Mutating an antibody against a YabP/YqfC family sporulation protein

The target, a YabP/YqfC family sporulation protein from Agathobaculum: MAFEQLKEGLREPQVELLGRHLATLENHCGIIEYDSTVLRAKGYGCEVRFTGENLALTALTLDELALEGEIHAVEFVPGGEEAR

The starting binder, an antibody Fv: VH: EVQLLESGGGLVQPGGSLRLSCAASGFTISYFEMSWVRQAPGKGLEWVSSIEPVGGITYYADSVKGRFTISRDNSKNTLYLQMNSLRAEDTAVYYCARPATPKIKGLDSDGVWGQGTTVTVSS VL: QAVLTQPASLSASPGASASLTCTLRSGLNVGNYFIYWYQQKPGSPPQYLLRYLSDDLKQQGSGVPSRFSGSKDASANAGILLISGLQSEDEADYYCMIQLNNGLVFGGGTKLTVL

Co-folded model of the target and the binder:
Amino acid sequence: MAFEQLKEGLREPQVELLGRHLATLENHCGIIEYDSTVLRAKGYGCEVRFTGENLALTALTLDELALEGEIHAVEFVPGGEEAR
Amino acid sequence: EVQLLESGGGLVQPGGSLRLSCAASGFTISYFEMSWVRQAPGKGLEWVSSIEPVGGITYYADSVKGRFTISRDNSKNTLYLQMNSLRAEDTAVYYCARPATPKIKGLDSDGVWGQGTTVTVSS
Amino acid sequence: QAVLTQPASLSASPGASASLTCTLRSGLNVGNYFIYWYQQKPGSPPQYLLRYLSDDLKQQGSGVPSRFSGSKDASANAGILLISGLQSEDEADYYCMIQLNNGLVFGGGTKLTVL
Repeated sequence: MAFEQLKEGLREPQVELLGRHLATLENHCGIIEYDSTVLRAKGYGCEVRFTGENLALTALTLDELALEGEIHAVEFVPGGEEAR
Repeated sequence: EVQLLESGGGLVQPGGSLRLSCAASGFTISYFEMSWVRQAPGKGLEWVSSIEPVGGITYYADSVKGRFTISRDNSKNTLYLQMNSLRAEDTAVYYCARPATPKIKGLDSDGVWGQGTTVTVSS
Repeated sequence: QAVLTQPASLSASPGASASLTCTLRSGLNVGNYFIYWYQQKPGSPPQYLLRYLSDDLKQQGSGVPSRFSGSKDASANAGILLISGLQSEDEADYYCMIQLNNGLVFGGGTKLTVL
């Protein structure tokens, strides 16, 4: 075990849900897909997938986003270039 | 200090064109959904168009669809509304607005409006 | 039928409270939408006041006095802007707004007179 990967400054995606109508996501690496029913965001080690109705991406920076609407599910899909 | 400043309004004949500009200061315009909202003399607020932060996805009110184009220039931190084929009913004060957003670290989340710029379409 | 309906006018006395309603058309459920509220004084641009989804999910504009608050009346399918302790400077037009997936929608506005 040559080193600890958690010290590289890459951080896992962090989701905050405020009920079923508002989410924020920190540490995303970009948007894969977005429409009124789905938001797929790339992150370190996984994809974050929001599904629902009337979804609106109201703010987006290089590593944070705000999503509003009716959120039915949030899923962390394993994958990415440096997963594990 | 967060501010929006519209310009480019004026008097134009029906069928003419104008381009409105909205200069943003105190925040990065490309991070937010941005909107144009208009108000005809003595009337209420009417949404015209919006542009999302993702990919520049755009929306238009039916009354302007096909005639108006919203865009932004991130290098100038400026929002635009290109208005073509203008009609008398397009006469209004045009406001640039950033609707309130959820709080994200390091970003101002308040709703912000500009002062407006007046467009008069006179036959 | 209009998406959002507001009464055209409302009058109230200084120090009293005013309750401004914003009714969504049938087919929309007020519980699913942030109701945005804006104040506009003559000759000035609108100013953001607050938005309200629920008591747990609401947002007051910076510098907006706490006497402005949002609520909902689910039985009337309506958002409500409550202004308590009315002051003469509260005389203005008040607009509600919601976000739909194809754009924004404003109500027709309510002219509040304080006398």

The site consists mostly of strands. The heavy chain covers the target's Leu57 to Thr61, with CDR-H2 also reaching Tyr34 and CDR-H3 lying across Leu22 and Glu64 to Ala66. The light chain meets Leu18, His21, Asn54, Glu68 and Glu70.

Binder residues carry H: for heavy or L: for light and are numbered sequentially along each chain; target residues have no prefix. All structures are modelled and all effects on binding computed from them, not measured. Each trial mutates the reference, the best design so far, and is compared with it.

What happens if we change H:glutamate 33 to leucine, in CDR-H1?

Prediction: The variant outperforms the start in silico and becomes the reference. H:Glu33 only grazes Thr58, whereas H:Leu33 rests against it and forms a backbone-to-backbone hydrogen bond with it. Elsewhere, H:Pro53 gains contact with Leu57, and L:Gln99 and L:Asn101 gain backbone hydrogen bonds to Asn54. A nonpolar side chain is probably easier to bury against this strand, letting the backbones pair.

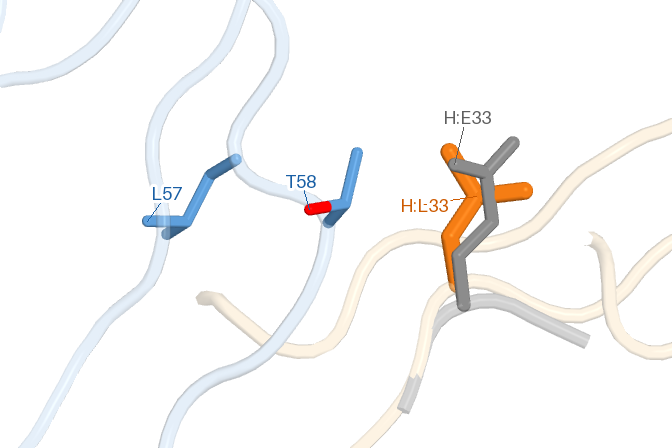
H:glutamate 33 to leucine, with the old side chain in gray, the new one in orange and the target's Leu57 and Thr58 in blue. Dashes in these pictures mark polar contacts in a single prediction; only those that persist from model to model count as bonds in the text.

In CDR-L1, what do you expect from L:asparagine 32 to arginine?

Prediction: The mutation is computed to be neutral, and the reference stays. There, L:Asn32 hydrogen-bonds to Arg20, His21 and Glu70. Arginine exchanges that network for salt bridges with Glu53 and Glu70, apparently an even trade.

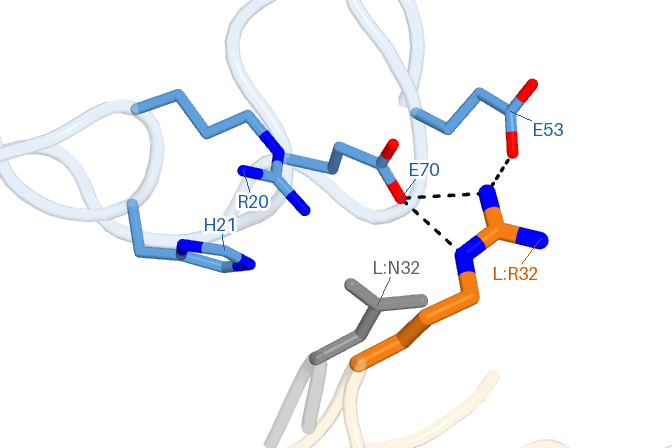
L:asparagine 32 to arginine, shown with Arg20, His21, Glu53 and Glu70.

How does CDR-H2 respond to changing H:proline 53 to glutamate?

Prediction: This is predicted to be severely damaging, and proline stays. H:Pro53 lies against Leu57, Ala59 and Leu60, all nonpolar. The variant cannot be placed reliably on the target, so its contacts are unknown. The likely costs are a charge facing that patch and the loss of a compact ring that shapes the loop.

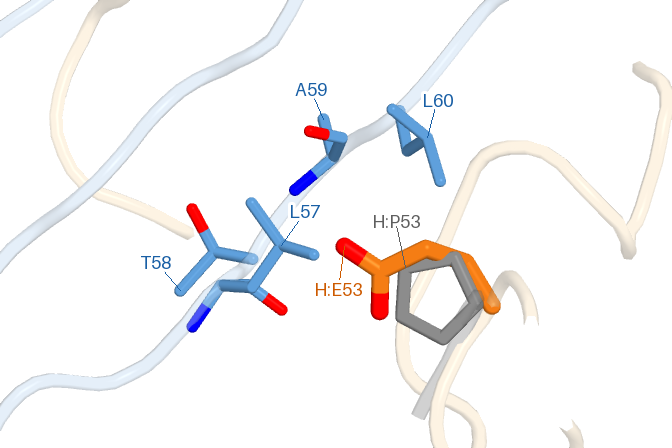
H:proline 53 to glutamate, laid onto the earlier design's pose beside Leu57, Thr58, Ala59 and Leu60.

What follows from moving a side-chain branch in CDR-H3, with H:isoleucine 104 to leucine?

Prediction: The mutation is computed to be favorable and is carried forward. Leucine keeps isoleucine's contacts with Glu64, Leu65 and Ala66 and also reaches Thr24, while neighboring H:Lys105 gains a backbone hydrogen bond to Glu64. Since the side chains are the same size, shape is the likely reason: branching farther from the backbone seems to fit these strands better.

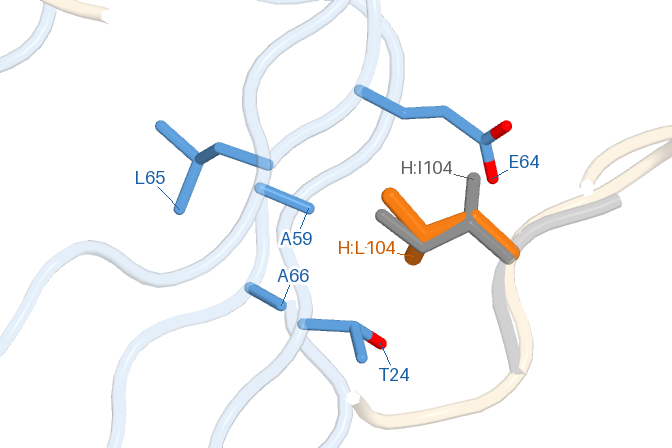
H:isoleucine 104 to leucine, among Thr24, Ala59, Glu64, Leu65 and Ala66.

In CDR-L2, how does L:leucine 53 to phenylalanine fare?

Prediction: It underperforms in silico and is dropped. Either side chain touches His21, but with phenylalanine present, L:Asn32 loses its hydrogen bonds to Arg20, His21 and Glu70. The larger ring may disturb that polar network while offering nothing in exchange.

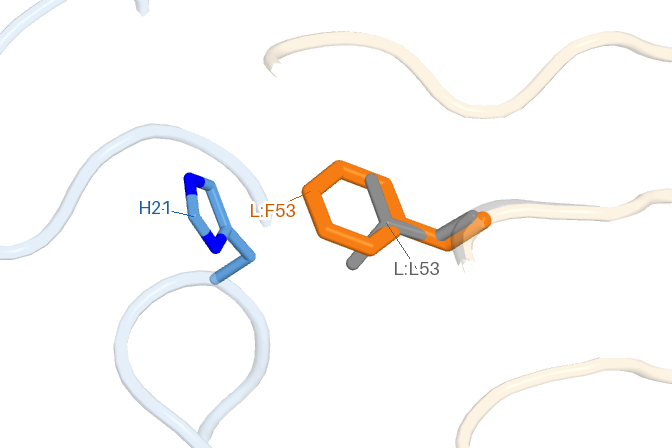
L:leucine 53 to phenylalanine, next to His21.

Nearby, what does L:leucine 57 to tryptophan do?

Prediction: It is predicted to be harmful, so leucine remains. L:Leu57 sits against both Leu18 and Leu22, while tryptophan retains only Leu18. A broad, rigid ring probably fits between them less well, so a larger hydrophobic residue need not bring more contact.

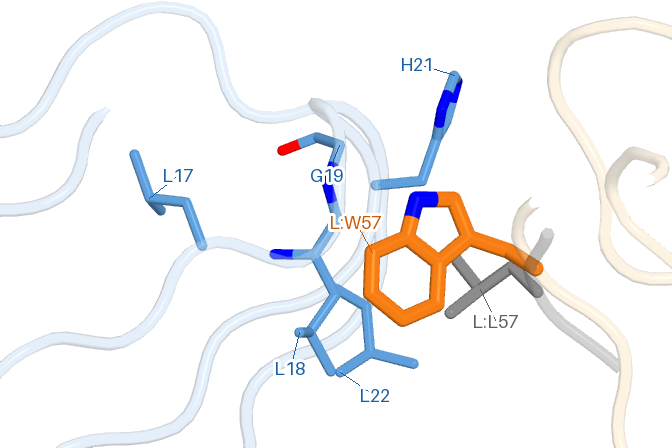
L:leucine 57 to tryptophan, with target residues including Leu18, His21 and Leu22.

Back in CDR-H1, what would you expect of H:tyrosine 31 to threonine?

Prediction: The mutation is predicted to be tolerated, without displacing the reference. Threonine gives up the ring's packing against Leu60 and Thr61 but preserves the backbone-to-backbone hydrogen bond with Leu60. This suggests that the main chain matters more here than the side chain.

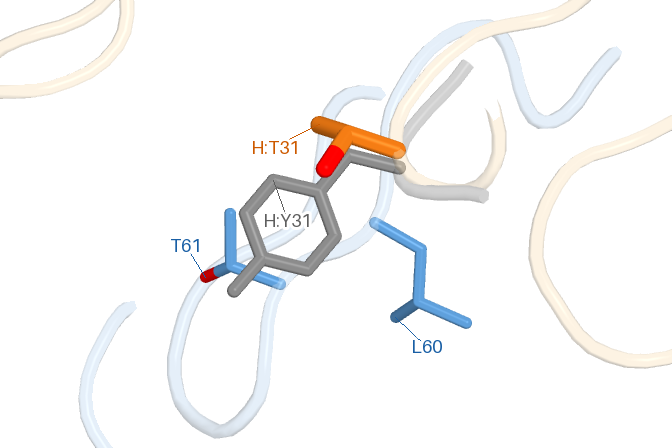
H:tyrosine 31 to threonine, beside Leu60 and Thr61.

What if we change a framework residue, L:arginine 51 to glycine?

Prediction: This is predicted to be harmless, though it brings no gain and is not kept. The salt bridge to Glu68 disappears, and glycine makes no lasting contact. Heavy-chain contacts shift too: H:Glu52 gains Ala56 and the Leu57 backbone, and H:Pro53 gains Thr58, while H:Phe32, H:Thr101 and H:Pro102 lose some packing. These changes may cancel, or the salt bridge may contribute little.

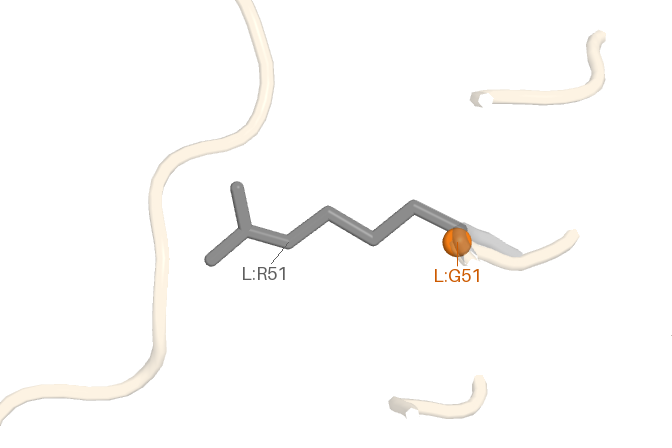
L:arginine 51 to glycine, with the old binder laid onto the new pose.

In CDR-H2, what comes of H:isoleucine 57 to tryptophan?

Prediction: The variant is level with the reference in silico, and isoleucine stays. In this comparison both side chains merely brush Tyr34, so the added bulk appears to find nothing new to hold.

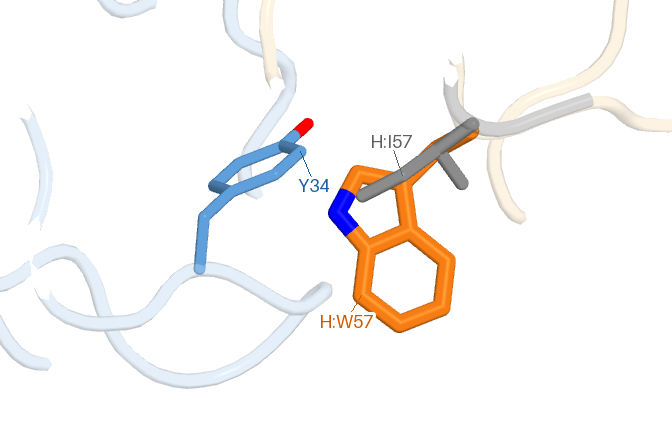
H:isoleucine 57 to tryptophan, near Tyr34.

How does CDR-H3 respond to H:proline 102 to asparagine?

Prediction: It is predicted to be tolerated, leaving the reference unchanged. Proline touches Leu22, Ala66 and Glu68; asparagine keeps Leu22 and makes a backbone hydrogen bond to Glu68. H:Thr101 switches from packing against Thr58 to hydrogen-bonding with it, and H:Leu104 reaches Ala59. The new contacts seem to repay the lost ones.

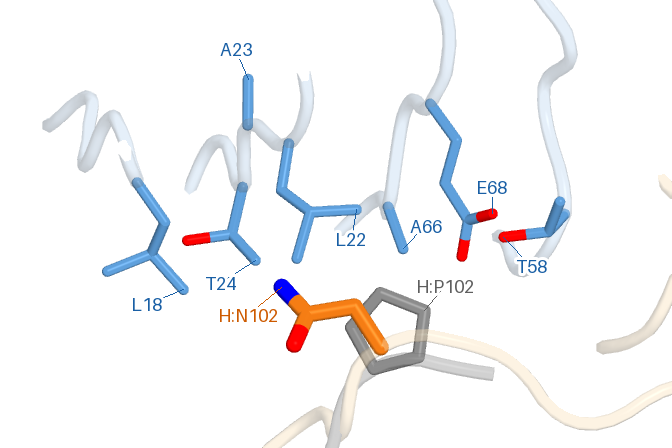
H:proline 102 to asparagine, with target residues including Leu22, Thr58, Ala66 and Glu68.

What is the effect of H:glutamate 52 to valine, in CDR-H2?

Prediction: The mutation is predicted to be highly advantageous, and this variant becomes the reference. Glutamate both touches and hydrogen-bonds to Tyr34. Valine keeps only the packing, but L:Asn102 now lies against Tyr34 and supplies a hydrogen bond. H:Leu104 also gains Ala59, while H:Val54 loses Leu60. Burying a carboxylate means stripping away its water, and valine plausibly avoids that cost while an uncharged partner satisfies the tyrosine.

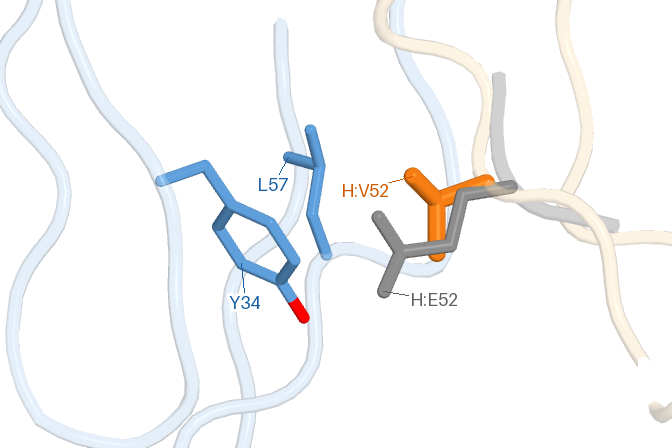
H:glutamate 52 to valine, shown with Tyr34 and Leu57.

What happens in CDR-L1 with L:glycine 31 to aspartate?

Prediction: The effect is computed to be neutral, and glycine is retained. Both residues make only glancing contact with His21, so the new charge probably sits too far out to matter.

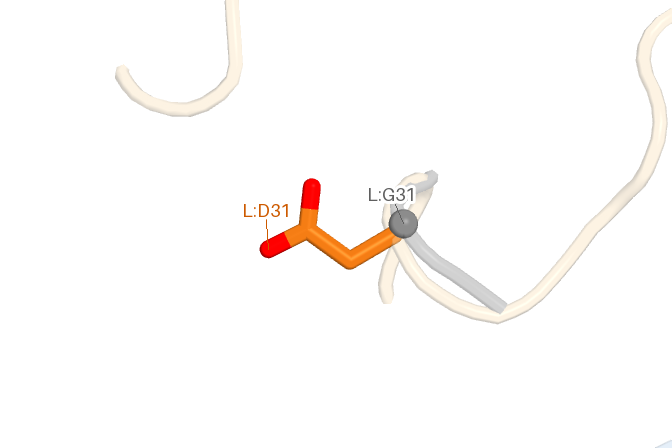
A close-up of L:glycine 31 to aspartate.

What does adding a hydroxyl in CDR-H1 do, by changing H:phenylalanine 32 to tyrosine?

Prediction: It is predicted to be harmless but no improvement, so the reference holds. Phenylalanine leans on Ala59, whereas tyrosine only skims Thr58. The ring's contact with Ala59 appears dispensable.

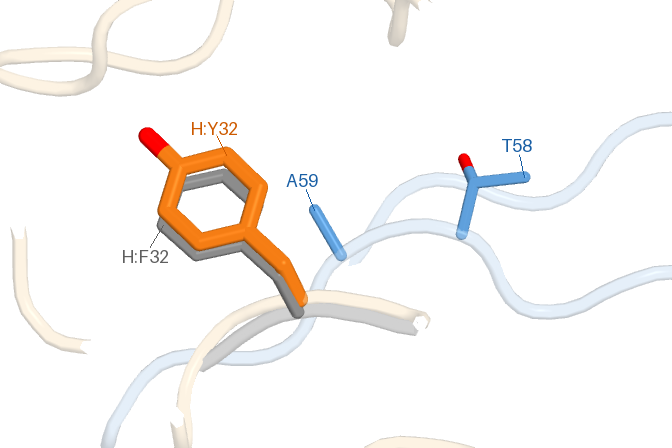
H:phenylalanine 32 to tyrosine, beside Thr58 and Ala59.

In CDR-L3, how does L:glutamine 99 to arginine fare?

Prediction: It roughly matches the reference in silico and is not adopted. The backbone hydrogen bond to Asn54 persists, arginine adds a salt bridge with Glu68, and L:Tyr36 hydrogen-bonds to Glu68 too. However, H:Pro102 loses contact with Glu68, and the hydrogen bonds from L:Asn32 to His21 and from L:Asn102 to Tyr34 disappear. Those losses may offset the new charge pair.

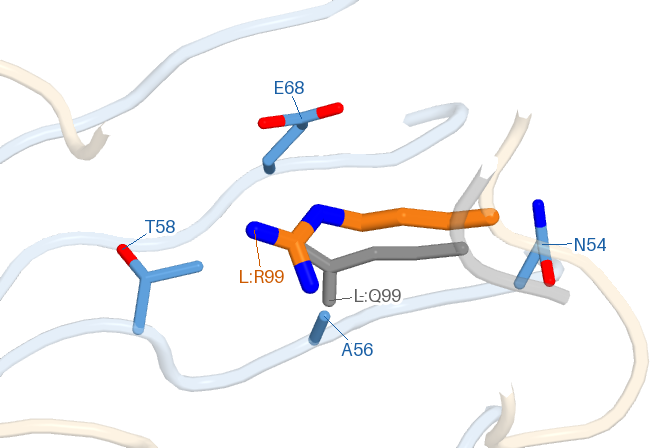
L:glutamine 99 to arginine, with Asn54, Ala56, Thr58 and Glu68.

What about a small polar residue in CDR-H1, with H:phenylalanine 32 to threonine?

Prediction: The mutation is predicted to be tolerated, and the reference stands. Firm contact with Ala59 gives way to a light touch on Thr58 and Ala59. L:Tyr36 and L:Gln99 gain hydrogen bonds to Glu68, while H:Pro102 loses Glu68 and H:Leu104 loses Ala59 and Ala66. The interface seems to rearrange at little net cost.

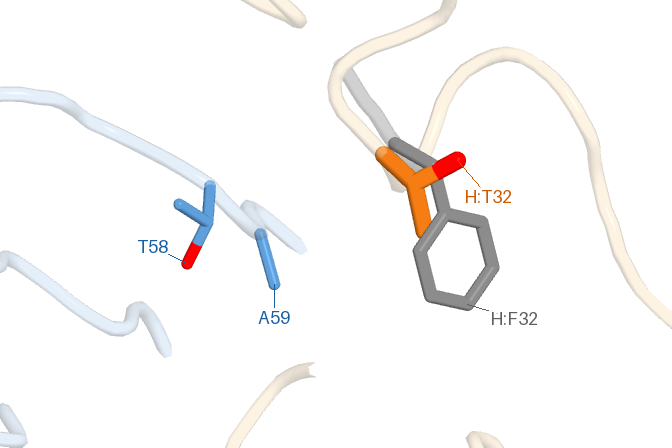
H:phenylalanine 32 to threonine, near Thr58 and Ala59.

And a flexible nonpolar one, with H:phenylalanine 32 to methionine?

Prediction: This is computed to be neutral, so phenylalanine stays. Methionine scarcely reaches Thr58 and Ala59, and the surrounding contacts shift as they do with threonine, with H:Pro102 also gaining Thr24. Together, the substitutions here suggest that this position has little side-chain preference.

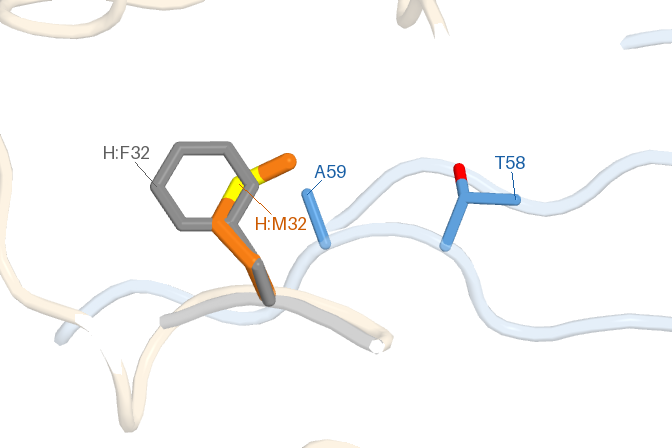
H:phenylalanine 32 to methionine, shown with Thr58 and Ala59.

In CDR-H2, what do you expect from H:proline 53 to tryptophan?

Prediction: It underperforms in silico by a wide margin and is discarded. Where proline nestles against Leu57, Ala59 and Leu60, tryptophan only grazes Leu60. L:Asn102 also loses its packing against Tyr34 and its hydrogen bond to the Leu55 backbone. Because glutamate fares badly here too, charge alone is an unlikely explanation; proline's compact shape and restrained backbone probably matter.

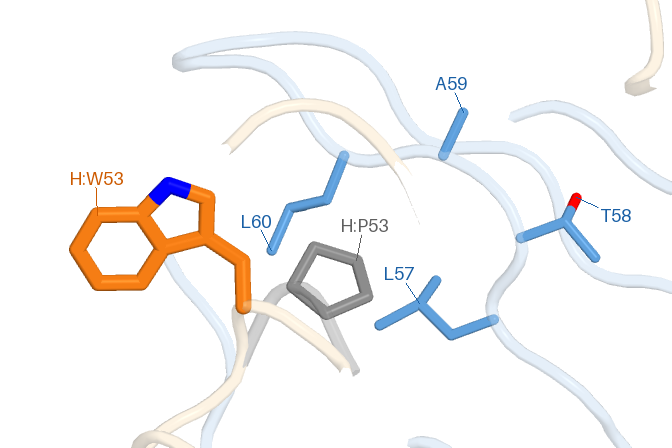
H:proline 53 to tryptophan, beside Leu57, Thr58, Ala59 and Leu60.

The best design of the series combines H:glutamate 33 to leucine, H:isoleucine 104 to leucine and H:glutamate 52 to valine. It far outperforms the start in silico, and its interface is modelled with confidence.

Its sequence: VH: EVQLLESGGGLVQPGGSLRLSCAASGFTISYFLMSWVRQAPGKGLEWVSSIVPVGGITYYADSVKGRFTISRDNSKNTLYLQMNSLRAEDTAVYYCARPATPKLKGLDSDGVWGQGTTVTVSS VL: QAVLTQPASLSASPGASASLTCTLRSGLNVGNYFIYWYQQKPGSPPQYLLRYLSDDLKQQGSGVPSRFSGSKDASANAGILLISGLQSEDEADYYCMIQLNNGLVFGGGTKLTVL

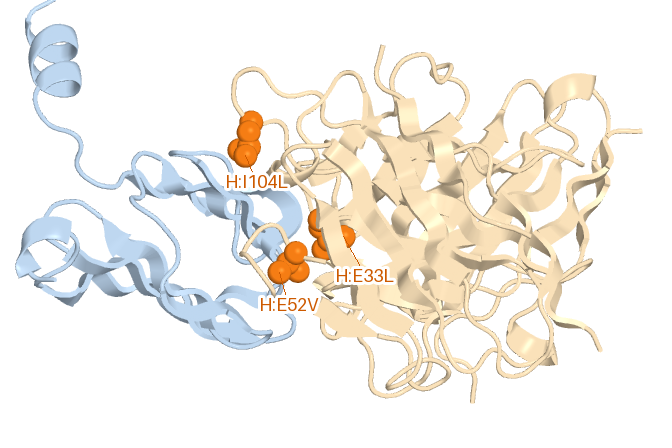
The whole final complex, with the target in pale blue, the binder in pale orange and the side chains that differ from the start as orange spheres.

What, then, does this target want from a binder? The predictions favor backbone pairing with the strand at Thr58 and Leu60, supplied by H:Leu33 and H:Tyr31, surrounded by modestly sized nonpolar side chains. These are H:Leu33 on Thr58, H:Val52 on Tyr34, H:Pro53 on Leu57, Ala59 and Leu60, and H:Leu104 across Thr24 and Glu64 to Ala66. In the light chain, they favor keeping L:Leu53 on His21 and L:Leu57 on Leu18 and Leu22, alongside polar contacts from L:Asn32 and L:Asn102.

The predictions argue against glutamate in place of H:Leu33 or H:Val52, against replacing H:Pro53, and against large aromatic rings in place of L:Leu53 or L:Leu57. They leave latitude at H:Tyr31, H:Phe32, H:Ile57, H:Pro102 and L:Gly31, at least for the residues tried. Adding or removing salt bridges to the target's glutamates makes little computed difference, so the predictions favor attending first to snug, uncharged packing against the strands and Tyr34.